Side chains at the interface of a minibinder and a PIN domain

The starting design is a 74-residue minibinder that lays two helices against a mostly helical surface of its target, a PIN domain-containing protein. Every structure and every effect on binding described here is computed, not measured.

Target sequence: MDILLDTHAFLWLTYDAPELSEQAKILFRDVNNNIYFSVVSAWEISVKYQLGKLPLPKLPMDFIEEQRNIYNITTLDLNESSIRYLLTLPNYHKDPFDRMLICQALTHDLTLLTTDSFIRQYPVKTIW

Starting design: GPEEEEAKKAELQRLYDEFYETMDDLMDLAAQRAAAIAEGGAEGEAEVARLDRLITRDIRQLLRLMRQMMRVAQ

Predicted complex (target, then binder):
Amino acid sequence: MDILLDTHAFLWLTYDAPELSEQAKILFRDVNNNIYFSVVSAWEISVKYQLGKLPLPKLPMDFIEEQRNIYNITTLDLNESSIRYLLTLPNYHKDPFDRMLICQALTHDLTLLTTDSFIRQYPVKTIW
Amino acid sequence: GPEEEEAKKAELQRLYDEFYETMDDLMDLAAQRAAAIAEGGAEGEAEVARLDRLITRDIRQLLRLMRQMMRVAQ
């Protein structure tokens, strides 16, 4: 399965947080799954850290690189064609980072690992 | 120093706010575009062309703002 992490799912994985479902833990352990992490989520984490809205144990890019290596997570870049998908998405919520992740999942036919009830209303594959 | 760190946070907050505002504007332009298509005719087609130029500007601005935020946040 080709899985795109939402930002919260990535963070909860890094802390082995109790919010992670048992299915999410199984998906991360299965070597047959390809796990992706978007530059959009890296931007969200980095900006929120610098604004004092997200505590991390080290600088965001060092933290993200370390966690990607631990869990064998592949970086997913963002391009202009993916942003154009925003024009056709329903306007169910206003978080621009979430909307961009949805566009990337649709563009690349990925399953979003998310518990967000607003994201699940979109025409995108989700799992939790 | 402390003054440099505070200026960095202020710049990031400004870019973050501009990113949100640009996204909101883009979504409004997309809604206007859908309405112009539904109206149709020569006036609708002219309106779609005008809106497409503004939409392209906003898409490129979103990318530029993301790059700027990442540069400042490093």

On the binder's first helix, Phe19 rests against the target's Pro96, Phe97 and Met100, while Met23, Leu26, Met27 and Ala30 cover target Leu86 and Leu87. On the second helix, Ile59 and Leu63 meet target Ile83, Arg60 forms a salt bridge with target Glu80, and Met66 and Met70 lie against target Trp43. Each mutant is made from and compared with the reference, meaning the best design so far.

1. What does glutamine in place of Glu5 do, given that this first-helix glutamate only grazes the target's Gln50? The mutation is predicted to be neutral, and the reference stays. Glutamine makes the same faint contact, and elsewhere binder Leu26 slips off target Leu87. Charge seems to matter little at this peripheral position.

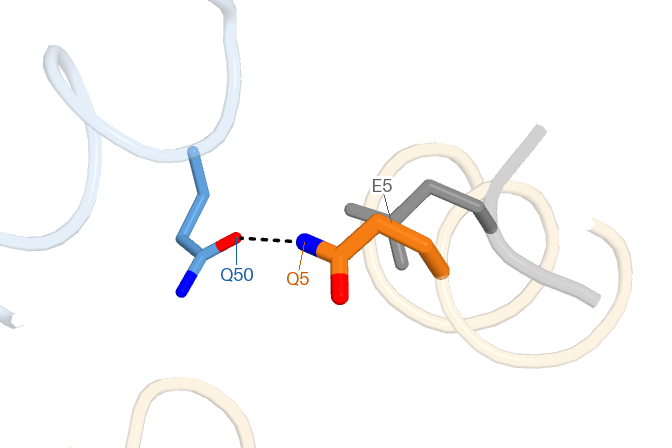
Glutamine (orange) in place of Glu5 (gray), with the target's Gln50 in blue. Here and below, any dashes link polar atoms that lie close in one sampled model; only those that persist from model to model count as bonds in the text.

2. Ile59, on the second helix, sits against the target's Glu80, Ile83 and Arg84. How does asparagine fare in its place? Predicted affinity falls, and the mutation is dropped. The mutant has no reliable pose from which to read contacts. A polar amide is probably a poor partner for Ile83 and the carbon stems of the charged residues around it.

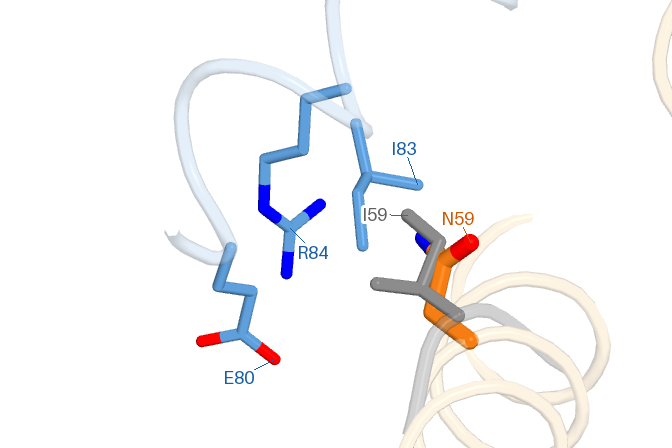
Asparagine in place of Ile59, overlaid on the reference pose beside target Glu80, Ile83 and Arg84.

3. What follows from lysine in place of Leu12, which touches target Gln50, together with proline in place of Leu62, which skims target Ile83 and Met100? The modelled interface deteriorates sharply, so neither is kept. The binder can no longer be placed with confidence. Proline lacks a backbone amide hydrogen and may disrupt the second helix, although the lysine could share the blame.

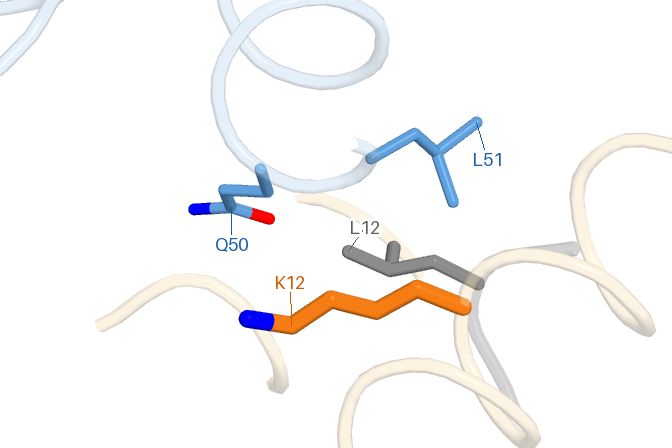
Lysine in place of Leu12, with target Gln50 and Leu51.

4. Met66 of the second helix contacts the target's Trp43, Leu78 and Met100. What happens with lysine in its place? This mutant is a better predicted binder and becomes the reference. Of those partners, lysine retains only Trp43, and binder Leu63 loses touch with target Glu80. Lysine's long chain and positive charge can suit an aromatic ring, but the contacts alone do not explain the gain.

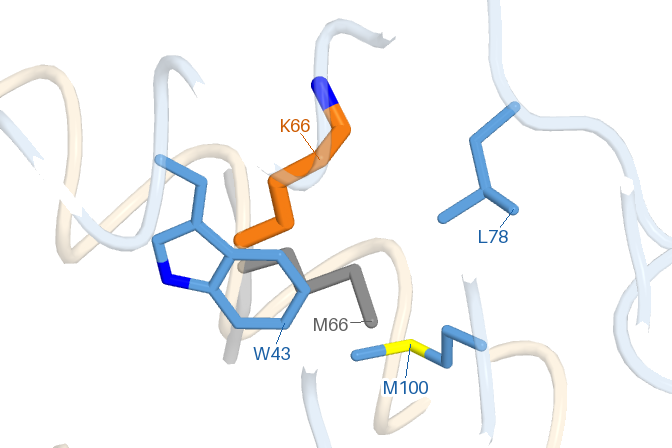
Lysine in place of Met66, with target Trp43, Leu78 and Met100.

5. On the first helix, Gln13 just reaches target Leu51, and Phe19 now nestles among target Trp43, Pro96, Phe97 and Met100. What comes of glutamate in place of Gln13 plus serine in place of Phe19? Predicted affinity falls steeply, and the pair is discarded. Glu13 settles against Leu51, but Ser19 keeps only a glancing contact with Trp43. Emptying a hydrophobic pocket is the likelier cause, though the mutations are not tested apart.

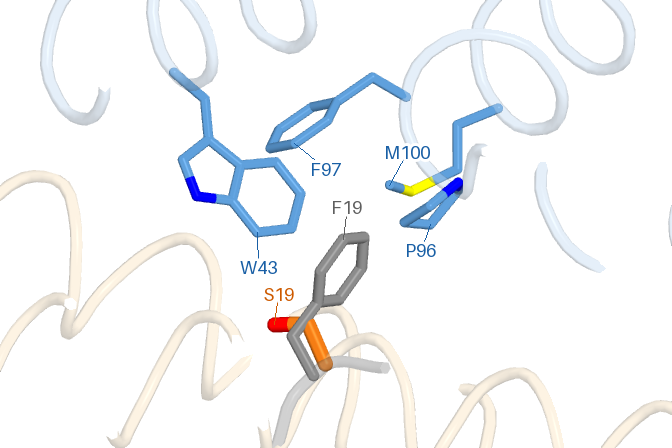
Serine in place of Phe19, with target Trp43, Pro96, Phe97 and Met100.

6. How does the design respond to tyrosine in place of Met23, a first-helix residue lying against target Leu86 and Pro96? The modelled interface improves, and Tyr23 is carried forward. Tyrosine preserves both contacts and adds a hydrogen bond to target Arg99. The benefit may come from that bond, from a stiffer ring covering the same nonpolar patch, or from both.

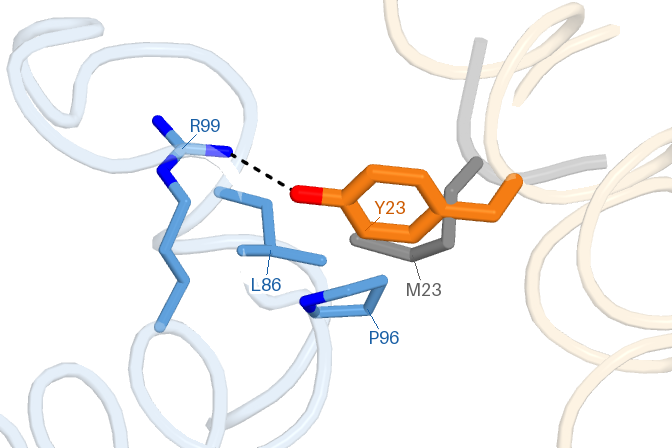
Tyrosine in place of Met23, with target Leu86, Pro96 and Arg99.

7. In the reference's second helix, Asp52 forms a salt bridge with target Arg84, and Met69 touches target Trp43 and Val47. What is the effect of glutamate in place of Asp52 with serine in place of Met69? Predicted affinity rises, and both enter the reference. Glu52 maintains the salt bridge, while Ser69 touches Trp43 but not Val47. The longer acid might reach Arg84 more comfortably, but the contacts offer no clear explanation and neither mutation can be credited alone.

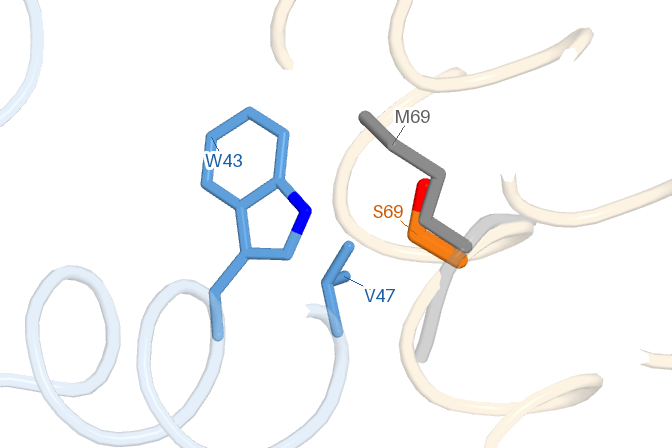
Serine in place of Met69, with target Trp43 and Val47.

8. Binder Tyr16 leans on target Val47 and Phe97, whereas binder Leu62 only brushes target Trp43, Ile83 and Met100. What about aspartate in place of Tyr16 and isoleucine in place of Leu62? The combination is predicted to be beneficial and gives the next reference. Asp16 hardly reaches Val47, but Ile62 fits against Trp43 and Ile83. Binder Thr56 also gains a hydrogen bond to target Arg84, while binder Ser69 leaves Trp43. Closer packing in the middle of the second helix may outweigh the lost ring, though the separate effects are unknown.

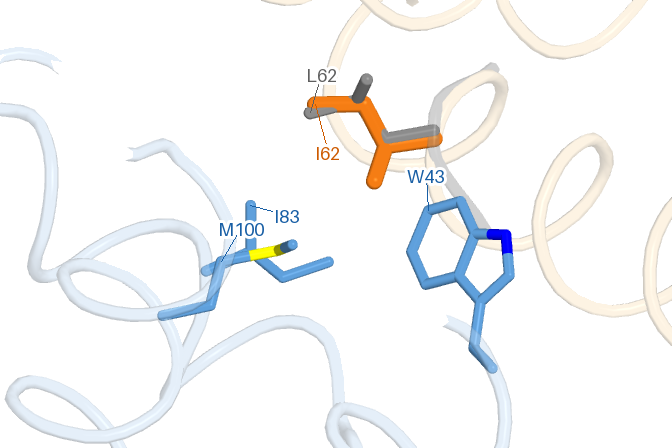
Isoleucine in place of Leu62, with target Trp43, Ile83 and Met100.

9. Binder Tyr23 covers target Leu86 and Pro96 and hydrogen-bonds to Arg99, and binder Leu26 touches target Leu87. Where do phenylalanine in place of Tyr23 and glutamine in place of Leu26 lead? The mutant is a far poorer predicted binder and is set aside. Phe23 touches the same residues without the hydrogen bond, and Gln26 merely skims Leu86 and Leu87. On the second helix, Glu52 and Thr56 lose their bonds to target Arg84, and Ile59 parts from target Glu80. The lost hydroxyl, a polar group facing leucines, or both may shift how the binder sits.

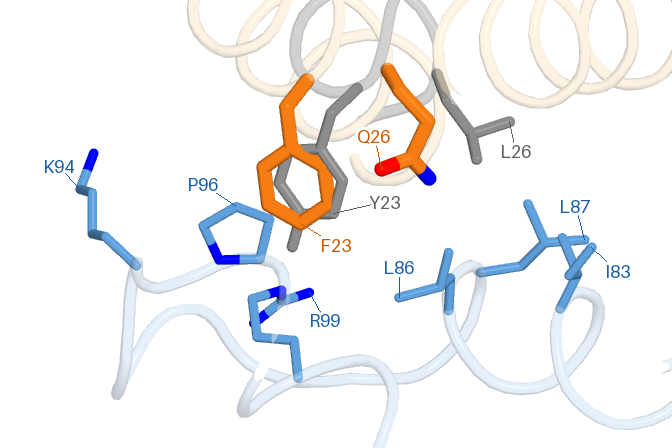
Phenylalanine in place of Tyr23 and glutamine in place of Leu26, with target residues including Leu86, Leu87, Pro96 and Arg99.

10. What results from glutamate in place of Pro2, which has no lasting target contact, and histidine in place of Tyr20, which rests on target Pro96? Predicted affinity is about the same, so the reference stands. Glu2 also stays clear of the target, and His20 touches Pro96 only lightly. This suggests that close packing at position 20 adds little.

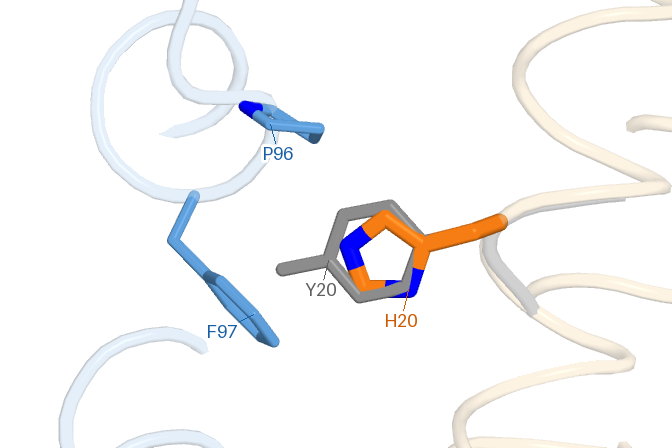
Histidine in place of Tyr20, with target Pro96 and Phe97.

11. Binder Lys66 lies on target Trp43 and by now forms a salt bridge with target Asp77, while binder Tyr23 still meets target Leu86, Pro96 and Arg99. How does phenylalanine in place of Tyr23 fare alongside tyrosine in place of Lys66? The pair is predicted to be neutral and is not adopted. Phe23 again packs without the hydrogen bond, and Tyr66 gives up the salt bridge while contacting target Val39 and Trp43. Binder Ser69 and Met70 pick up target Trp43 and Ser46 respectively, and binder Leu26 loses target Leu87. New packing may offset the missing polar bonds. The hydroxyl at position 23 thus looks dispensable here, which casts suspicion on Gln26 in mutant 9 without proving it responsible.

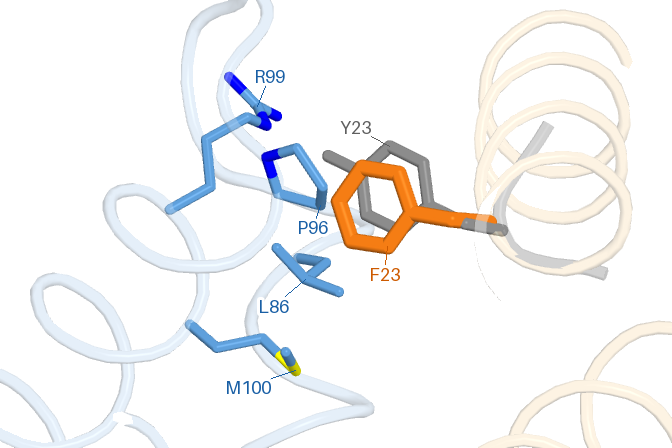
Phenylalanine in place of Tyr23, with target Leu86, Pro96, Arg99 and Met100.

12. What does glutamate in place of Ile59 do at the patch formed by target Glu80, Ile83 and Arg84, all of which the isoleucine touches? It is predicted to be strongly deleterious, and isoleucine stays. No dependable pose emerges. Although Arg84 offers an opposite charge, burying a carboxylate against Ile83 and near Glu80 probably costs too much, in keeping with the milder loss for uncharged asparagine.

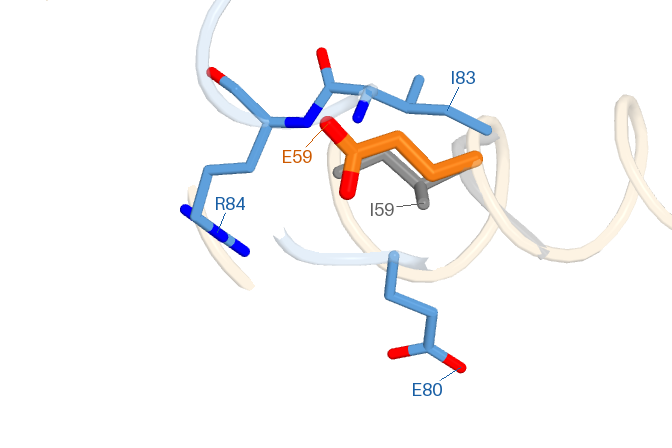
Glutamate in place of Ile59, overlaid on the reference pose beside target Glu80, Ile83 and Arg84.

13. One helical turn away, binder Ile55 contacts target Leu87. What happens with glutamate in its place? Predicted affinity holds roughly level, and the reference is unchanged. Glu55 still lies against Leu87, although the salt bridge from binder Glu52 to target Arg84 disappears. This site is presumably more open than position 59, letting the carbon stem pack while the charge stays in water.

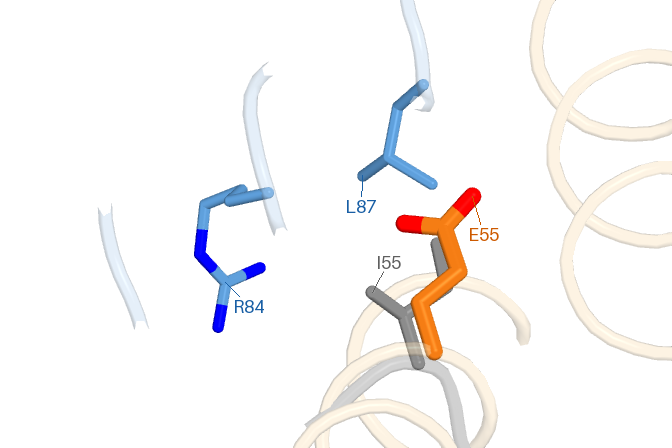
Glutamate in place of Ile55, with target Arg84 and Leu87.

14. How does isoleucine in place of Leu12, the first-helix neighbour of target Gln50, affect the design? The mutant is a comparable predicted binder and is not carried forward. Ile12 reaches target Val47 and Leu51 as well as Gln50, but the backbone hydrogen bond from binder Ala73 to Gln50 is lost. The gain and the loss may cancel.

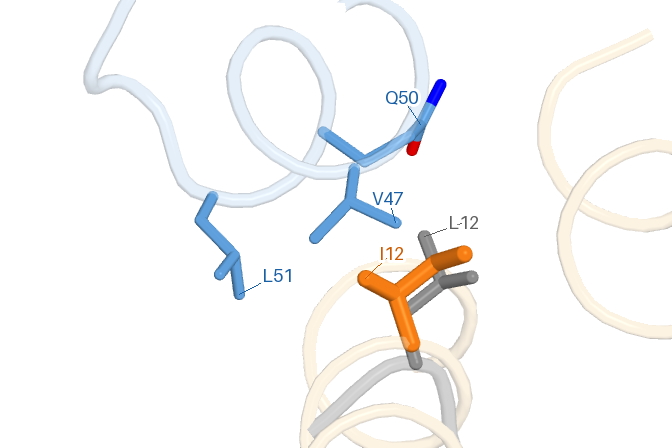
Isoleucine in place of Leu12, with target Val47, Gln50 and Leu51.

15. Binder Glu52 pairs with target Arg84, and binder Ile59 spans target Glu80, Ile83 and Arg84. What follows from phenylalanine in place of Glu52 with alanine in place of Ile59? The modelled interface deteriorates greatly, and both are rejected. Phe52 scarcely meets Arg84 and cannot form a salt bridge, while Ala59 reaches only Ile83. Position 59 may need bulk as well as nonpolar character, though the lost charge pair could also contribute.

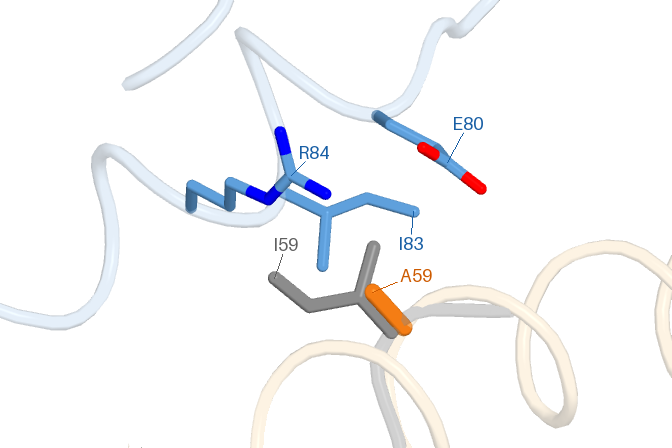
Alanine in place of Ile59, with target Glu80, Ile83 and Arg84.

16. Binder Phe19 sits among target Trp43, Pro96, Phe97 and Met100, and binder Leu63 against target Leu78, Glu80 and Ile83. What comes of histidine in place of Phe19 and tyrosine in place of Leu63? Predicted affinity falls a long way, and the reference is retained. The pose is too uncertain to assign contacts. Histidine may be too polar for its pocket, tyrosine too large for the leucine's space, or both.

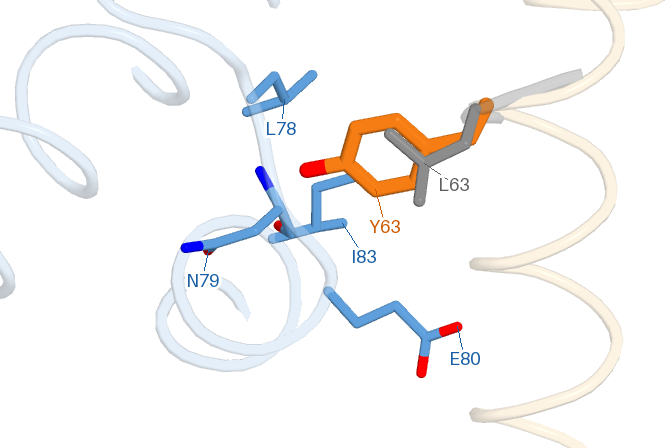
Tyrosine in place of Leu63, overlaid on the reference pose beside target Leu78, Asn79, Glu80 and Ile83.

The best design overall is mutant 8, a far better predicted binder than the start, with a confidently modelled interface. It carries Asp16, Tyr23, Glu52, Ile62, Lys66 and Ser69.

Final design: GPEEEEAKKAELQRLDDEFYETYDDLMDLAAQRAAAIAEGGAEGEAEVARLERLITRDIRQILRLKRQSMRVAQ

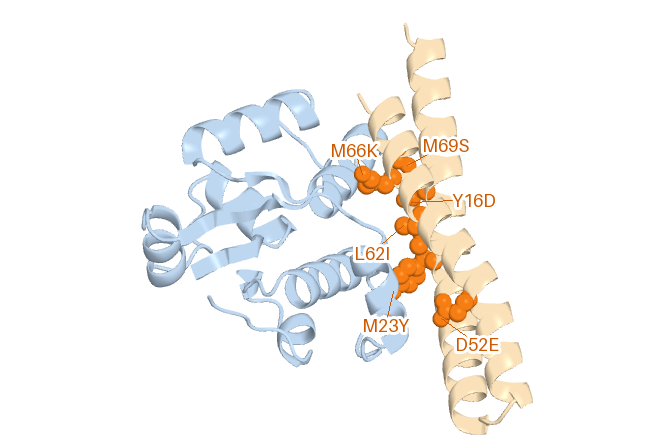
The whole final complex, with the target pale blue, the binder pale orange and side chains that differ from the start as orange spheres.

Against this target, the predictions favor a nonpolar core supplied by both binder helices. The clearest case is Ile59, on the target's Glu80, Ile83 and Arg84. Evidence from paired mutations also supports Phe19 in the pocket around target Phe97, Leu26 on target Leu87, and Ile62 and Leu63 around target Ile83. Binder position 23 suits an aromatic ring over target Leu86 and Pro96, with tyrosine also bonding to Arg99. At binder position 66, beside target Trp43, lysine is preferred to methionine, and tyrosine may serve too.

Around that core, the favored design matches the target's charges: binder Glu52 and Thr56 engage Arg84, binder Arg60 meets Glu80, and binder Lys66 meets Asp77. Binder positions 2, 5, 20 and 55 tolerate the polar residues tried, and positions 16 and 69 can do without large side chains in the combinations tested. The predictions argue against a polar or charged residue at 59 and, less directly, against shrinking that side chain, putting polar residues at 19 or 26, or placing proline within the second helix.